Designing a nanobody against a bacterial SCP2 domain

The site considered here, on a bacterial SCP2 domain-containing protein, poses a problem of mixed chemistry. Its helices carry nonpolar side chains close to acidic and basic ones, and a strand lies nearby. Covering nonpolar surface releases water, but covering a charge or a backbone amide is costly unless it finds a new partner. The binder, a 119-residue nanobody, must reconcile these demands.

Target sequence: MADLSNVKMEELVKGLSKIAKKDVEGKYSFDVTVFDDAGNESLKCGIVFDNGAVEVRDGESGEDDAVLFHIKKGGVETMKAMQIDGLEAAMRFMFDGSIYTTNPAGAEKWFQIFELGEAALEKALS

Starting nanobody: QVQLVESGGGLVQAGGTLKLSCAASGSISSLNGMAWYRQAPGKQRELVASILNFGSTYYADSVKGRFTISKDNAENTLYLRMNSLKPEDTAVYYCKALRFLIDERLDYWGQGTQVTVSS

A model of the two together, with the target as the first chain:
């Protein structure tokens, strides 16, 4: 059983393949940047979902249509909340400035291609 | 430069219905989303409902099933239909709009419209 109280962002990202929905068709790419409290980049990676398969790339995805997705405040705790509560949490965070994207429609796709909830988060971290 | 003007507030009996409007004007073609907030006397301003350009919506637990947010893109007007109103819904209701730019977020607020629900 994974410990949800002490989650590292890198471990969560590596586990995304475990919670990717296998029956969702299409290719969706994200360029994720996480900022620390000083405003510096603490993690930067590309996430590519391709018909249920997930690849994590260092730095950027390299995909032309990648959705820019920044976690400006709260780091991994913001990401955990979104993976548990889905678009509902993301919309709160978008309006309070905790997350940022130039493509909200594209960013919404994240919550359609990955399993959500505490059980799914435990699965990703296991 | 975005201007937001709310209307439709007023006094209504508990159980009643109101429809709020927020007319947006100015440089509005690239707005990413809009929302309704409310602030009761002595309370912090709270998010009530929001809508993104592509139609996804969010509702606070206290208003789910009673309130409906919608947007008329041709008229650039945000609506909040409020059914089954309760005295605890009494507040000033504010319209908010968001624009995301590269490396910047811009927030725009309306002046507010009063909603008073009598018991």
């Amino acid at each position: 059983m994974a410990d949800l109280s002490n989650v590292k962002m890198e471990e969560l990202v590596k586990g995304l393949s475990k919670i990717a929905k296998k029956d969702v068709e299409g290719k969706y790419s994200f360029d994720v940047t996480v900022f620390d409290d000083a405003g510096n980049e603490s993690l930067k990676c590309g996430i590519v979902f391709d018909n249920g398969a997930v690849e994590v790339r260092d730095g950027e995805s390299g995909e032309d249509d990648a959705v820019l997705f920044h976690i400006k405040k709260g780091g991994v705790e913001t990401m955990k909340a979104m993976q548990i509560d889905g678009l509902e949490a993301a919309m709160r965070f978008m309006f309070d400035g905790s997350i940022y994207t130039t493509n909200p429609a594209g960013a919404e796709k994240w919550f359609q291609i990955f399993e959500l909830g505490e059980a799914a988060l435990e699965k990703a971290l296991s | 430069q975005v201007q937001l003007v709310e209307s439709g507030g007023g006094l209504v009996q508990a159980g009643g219905t109101l429809k709020l409007s927020c007319a947006a004007s100015g440089s509005i073609s690239s707005l990413n989303g809009m929302a309704w907030y409310r602030q009761a006397p002595g309370k912090q301003r709270e998010l009530v409902a929001s809508i993104l350009n592509f139609g996804s919506t969010y509702y606070a637990d206290s208003v789910k099933g009673r309130f409906t947010i919608s947007k008329d893109n041709a008229e650039n007007t945000l609506y909040l239909r409020m059914n089954s109103l309760k005295p605890e819904d009494t507040a000033v209701y504010y319209c908010k709009a968001l624009r995301f730019l590269i490396d910047e977020r811009l927030d725009y607020w309306g002046q507010g419209t009063q909603v008073t629900v009598s018991s």

All structures and binding outcomes here are computer predictions based on how a model rates the interface, not measurements. Each round makes substitutions in the best design so far, called the template. Residues are numbered sequentially along each chain, not by an antibody scheme.

Round 1. N32S gives a predicted gain over the starting nanobody and becomes the template. The model cannot place the starting design reliably, so there are no earlier contacts to compare. The new Ser32, in the binder's CDR1, makes no persistent contact with the target, which leaves the gain unexplained.

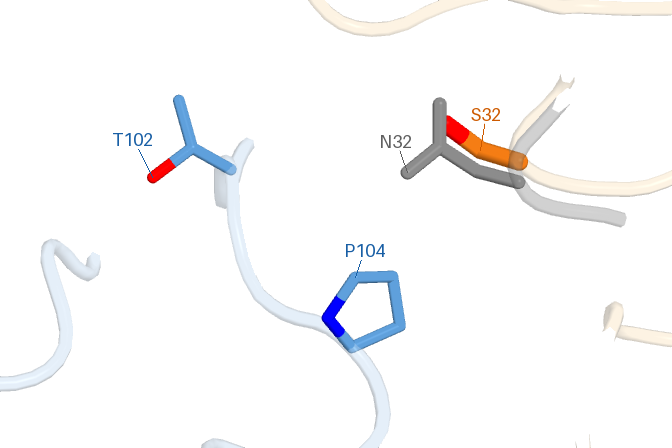
N32S near target Thr102 and Pro104, with the old side chain in gray, the new one in orange and target residues in blue. Each close-up shows one of several predicted models, with close polar atoms joined by dashes; the text goes by what most predictions agree on, which may be fewer bonds.

Round 2. L98F is disfavored by the calculation. In the template, CDR3 Leu98 rests against target Phe95; with phenylalanine there, the binding pose becomes uncertain. Both side chains are nonpolar, so the likely difficulty is the size and rigidity of the ring.

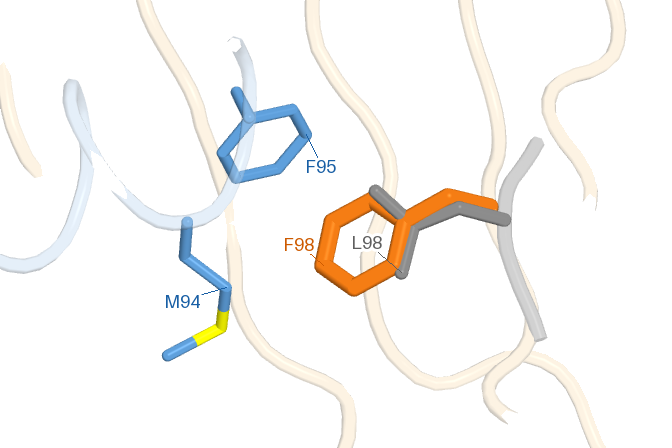
L98F with target Met94 and Phe95.

Round 3. L52F+Y58K scores below the template. In CDR2, Leu52 had packed against target Met91 and Met94, and Tyr58 against target Glu88, Met91 and Arg92. The variant has no reliable pose. A ring might crowd the methionines, and a lysine might repel Arg92, but this round cannot separate the two effects.

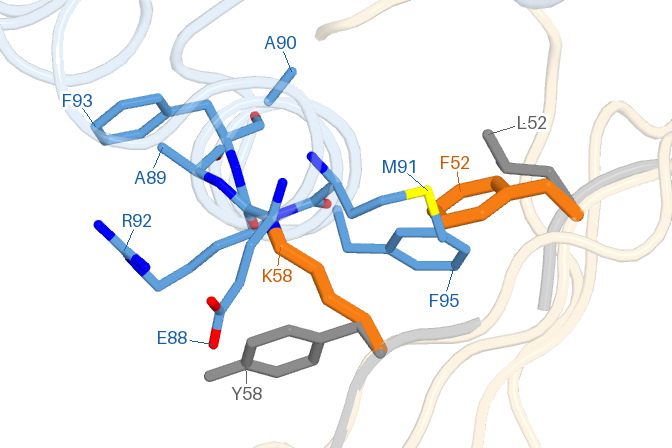
L52F+Y58K laid onto the template's pose, with target Glu88, Met91, Arg92 and Phe95.

Round 4. S50Y brings a predicted loss. Ser50, in the binder's CDR2, lies against target Phe95, and the model no longer settles on a pose once tyrosine replaces it. A serine that already reaches its neighbor probably leaves little room for an aromatic ring.

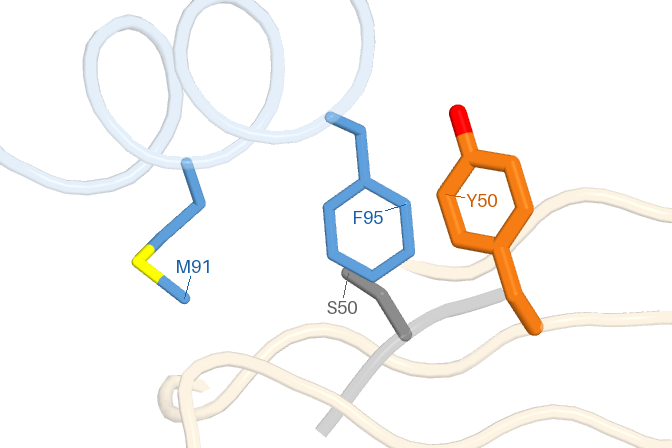
S50Y with target Met91 and Phe95.

Round 5. L98Y+F100V scores far below the template. The pair alters CDR3 Leu98, which contacts target Phe95, and CDR3 Phe100, which spans target Met94, Tyr100, Thr101 and Pro104. No dependable pose remains. Tyrosine may be too bulky, as phenylalanine seemed in round 2, and valine too short to cover the same patch; either could contribute.

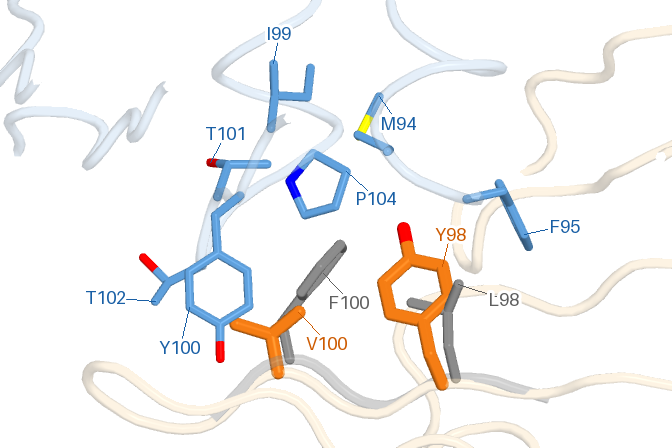
L98Y+F100V with target Met94, Phe95, Tyr100, Thr101 and Pro104.

Round 6. L52I is disfavored. Binder Leu52 fits against target Met91 and Met94, whereas its isomer leaves the nanobody without a clear placement. Isoleucine branches closer to the backbone, so the result suggests that shape matters here even when size and hydrophobicity are conserved.

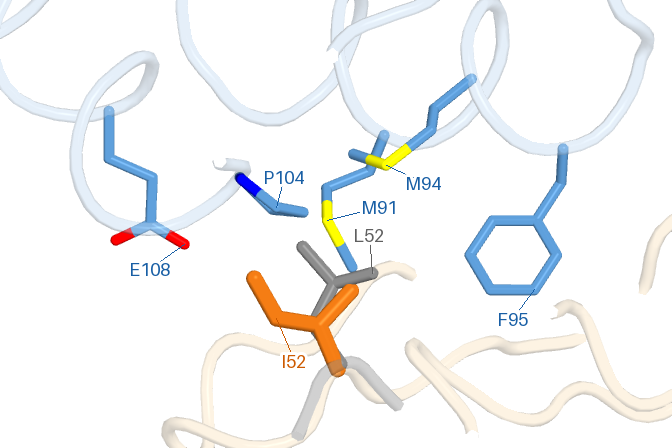
L52I with target Met91, Met94 and neighboring side chains.

Round 7. D103N scores level with the template, which is retained. Aspartate and asparagine at this CDR3 position both make a backbone hydrogen bond to target Tyr100, although binder Ile102 loses its own bond to that residue. A main-chain interaction need not depend on side-chain charge, which may explain the tolerance.

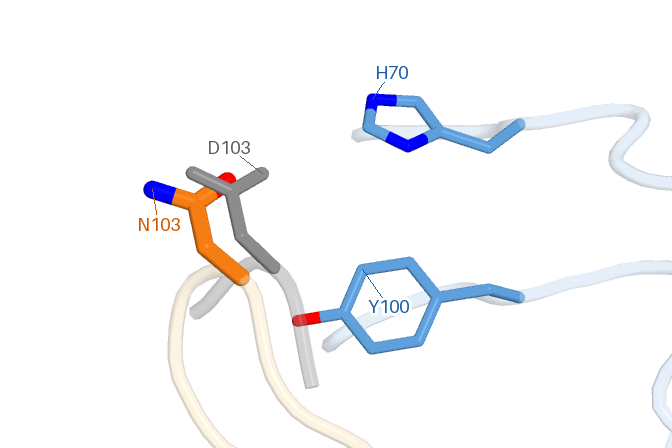
D103N with target His70 and Tyr100.

Round 8. Y58D+R105S is favored by the calculation, and both substitutions enter the template. Binder Asp58 keeps the tyrosine's contacts with target Glu88, Met91 and Arg92 and adds a salt bridge to Arg92. In CDR3, Arg105 had hydrogen bonded to the backbone of target Met94 and Phe95, whereas Ser105 has no steady partner. Target Arg92 also gains packing from framework Leu47 and a backbone hydrogen bond with binder Tyr59, though the like charge of binder Lys64 comes close. The interactions around Arg92 plausibly outweigh the lost bonds, but the credit belongs to the pair.

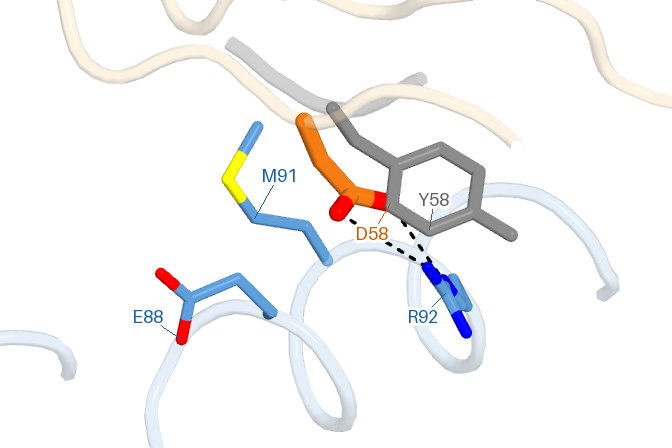
Y58D with target Glu88, Met91 and Arg92.

Round 9. G33Y+K96L produces a large predicted loss. CDR1 Gly33 had only grazed target Phe95, while CDR3 Lys96 donated a hydrogen bond to that residue's backbone. The variant cannot be placed with confidence. Leucine has no side-chain donor, and tyrosine adds considerable bulk, so either may be responsible.

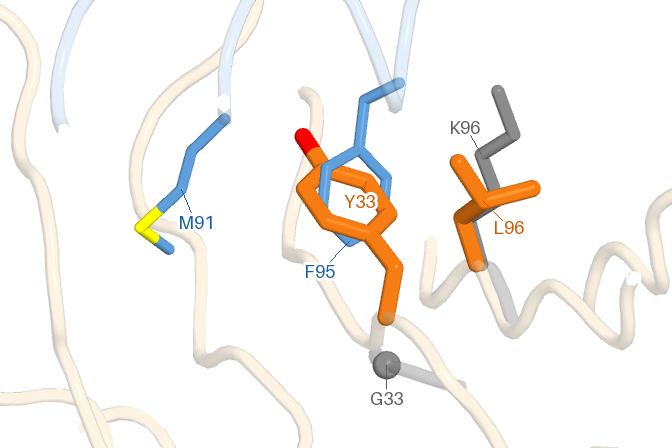
G33Y+K96L laid onto the template's pose, with target Met91 and Phe95.

Round 10. S50R+I51L falls far below the template. In CDR2, Ser50 had packed against target Phe95, with Ile51 at the fringe of target Met91 and Phe95; now the pose is unresolved. Arginine would put a long, charged side chain against a nonpolar surface. Crowding would agree with round 4, although I51L may share the blame.

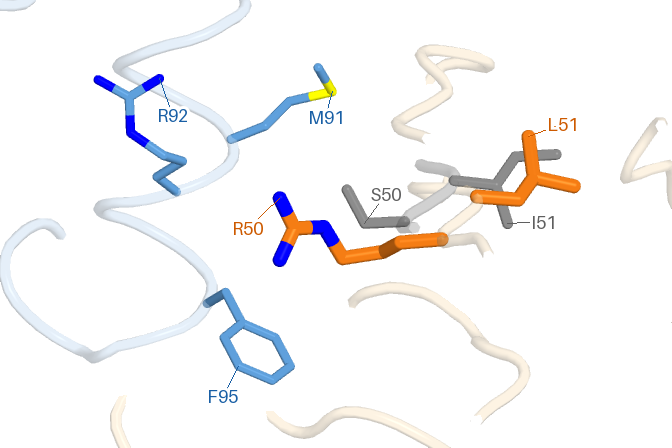
S50R+I51L with target Met91, Arg92 and Phe95.

Round 11. D58Y is strongly disfavored. Restoring the binder's tyrosine removes the carboxylate that pairs with target Arg92, and no reliable pose survives. This isolates one half of round 8: with Ser105 present, Asp58 is important to the prediction. Tyr58 did support a pose alongside Arg105, so the binder may need a polar anchor from at least one of these positions.

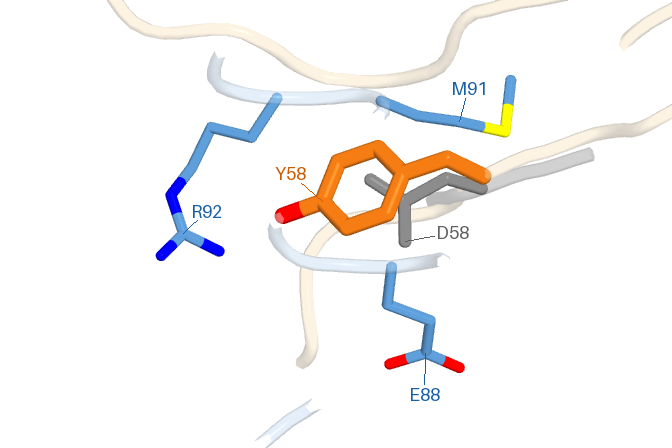
D58Y with target Glu88, Met91 and Arg92.

Round 12. S32N leaves the prediction essentially unchanged, and the template keeps its serine. Binder Ser32 now brushes target Pro104, and asparagine packs against it more fully, to no evident benefit. The advantage of serine in round 1 thus appears to depend on the rest of the sequence.

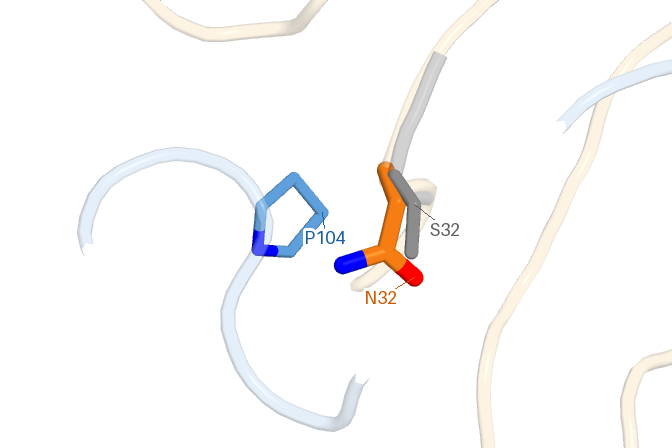
S32N with target Pro104.

Round 13. F100S scores below the template. The binder's Phe100 covers target Met94, Tyr100, Thr101 and Pro104, while serine only just reaches target Tyr100. Binder Asp58 also loses its packing against target Arg92. A large nonpolar side chain seems needed to cover this patch, consistent with the valine variant of round 5.

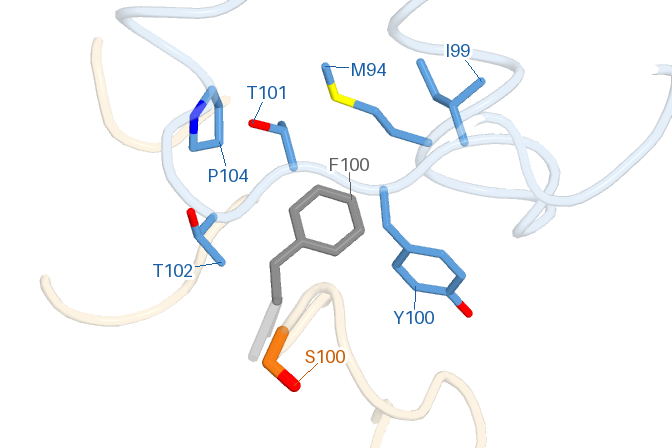
F100S with target Met94, Tyr100, Thr101 and Pro104.

Round 14. F54G yields a predicted gain and is carried forward. CDR2 Phe54 had packed against target Pro104, Ala105 and Glu108. Glycine gives up those contacts, while binder Leu52 gains one with Glu108. Perhaps the ring sat poorly beside a carboxylate, or glycine lets the loop settle closer. A side chain can touch the target without helping the design.

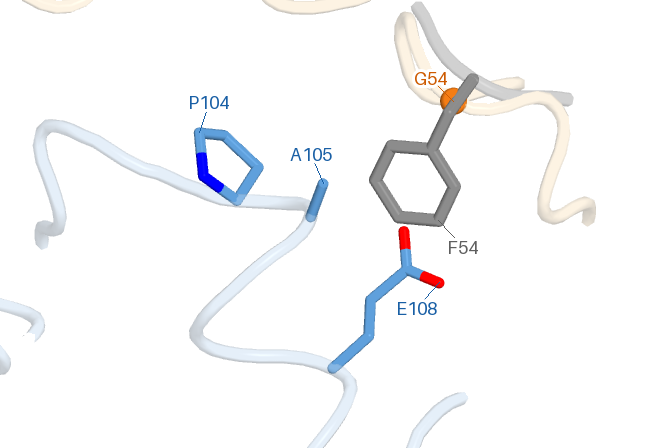
F54G with target Pro104, Ala105 and Glu108.

Round 15. L52F is heavily disfavored by the calculation. Binder Leu52 now contacts target Met91, Met94 and Glu108, and phenylalanine alone is enough to make the pose uncertain. Together with round 6, this points to a space that fits leucine better than either a larger or a differently branched side chain.

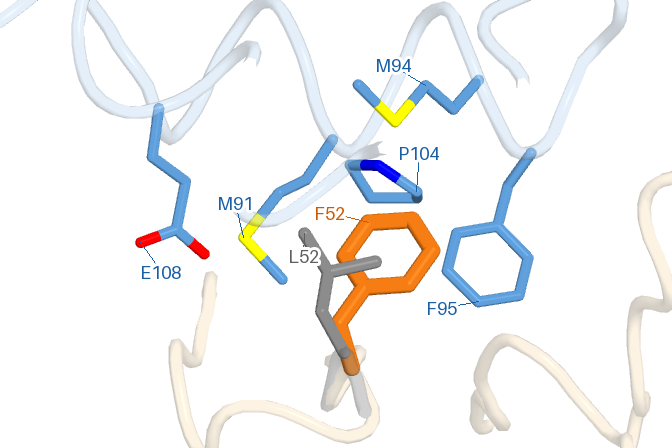
L52F with target Met91, Met94, Glu108 and their neighbors.

Round 16. L101G+I102P scores far above the template and replaces it. Both CDR3 positions make backbone hydrogen bonds to target Tyr100 before and after the change, and binder Leu98 gains packing against target Met94. Glycine permits unusual backbone angles and proline restricts them, so together they may favor a loop shape that suits the target strand. Their separate contributions are unknown.

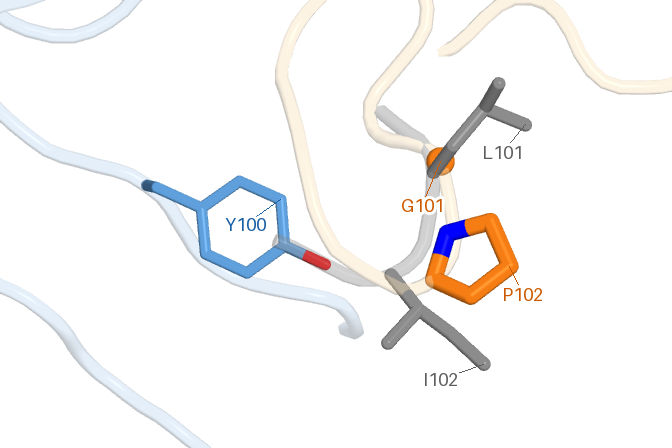
L101G+I102P with target Tyr100.

Round 17. S105G results in a predicted loss. Serine and glycine at this CDR3 position both make only marginal contact with target Tyr100, so the contacts offer no explanation. Added flexibility in the loop is one possible cause.

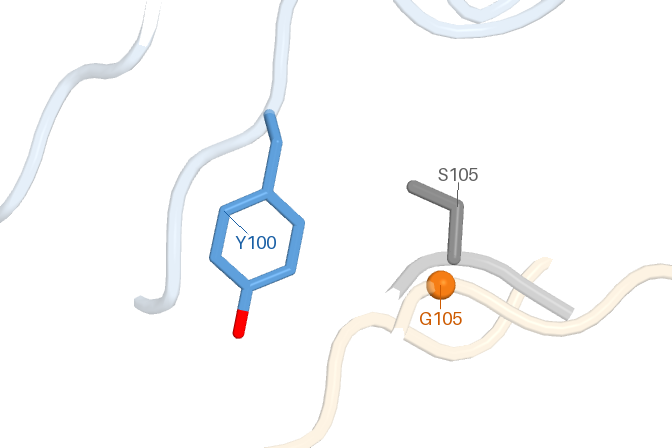
S105G with target Tyr100.

Round 18. G33A scores below the template. The added methyl group in CDR1 turns a glancing contact with target Phe95 into packing, but binder Leu52 loses its contact with target Met94. Even this small addition may shift the neighboring loop, in keeping with the possible crowding by tyrosine in round 9.

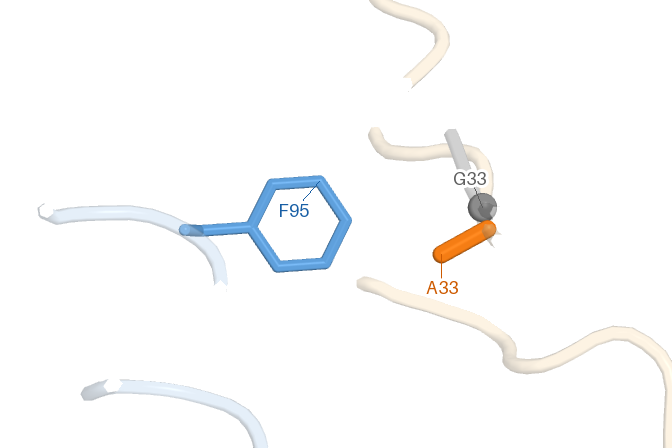
G33A with target Phe95.

The best design is the template from round 16, carrying N32S+F54G+Y58D+L101G+I102P+R105S. It scores far above the starting nanobody, and its interface is modelled with confidence.

Final nanobody: QVQLVESGGGLVQAGGTLKLSCAASGSISSLSGMAWYRQAPGKQRELVASILNGGSTDYADSVKGRFTISKDNAENTLYLRMNSLKPEDTAVYYCKALRFGPDESLDYWGQGTQVTVSS

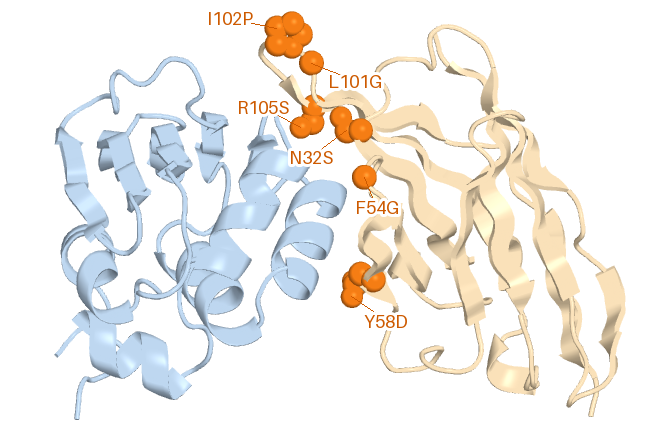
The final complex, with the target in pale blue, the binder in pale orange and side chains that differ from the start as orange spheres.

The predictions favor a close nonpolar fit around target Met91, Met94 and Phe95. Binder Leu52 and Leu98 supply medium-sized aliphatic side chains, while the small Ala35 and Ser50 lie against Phe95. A large nonpolar side chain, binder Phe100, extends the coverage to target Tyr100, Thr101 and Pro104.

Around this core, the modelled interface relies on specific polar partners. An aspartate at binder position 58 pairs with target Arg92, despite the nearby like charge of target Glu88, and binder Leu47 and Tyr59 add packing and a backbone hydrogen bond to the same arginine. Binder Lys96 bonds to the backbone of target Phe95, and binder Ser56 to target Glu108, although neither is tested alone. Binder Gly101 and Pro102 are favored as a pair, making backbone hydrogen bonds to target Tyr100.

On the binder, the calculations argue against aromatic rings at positions 50, 52 and 98, isoleucine at 52, a small residue at 100, loss of the acid at 58 and glycine at 105. They prefer glycine at 33 and 54, where the larger side chains tried touch more of the target yet score lower.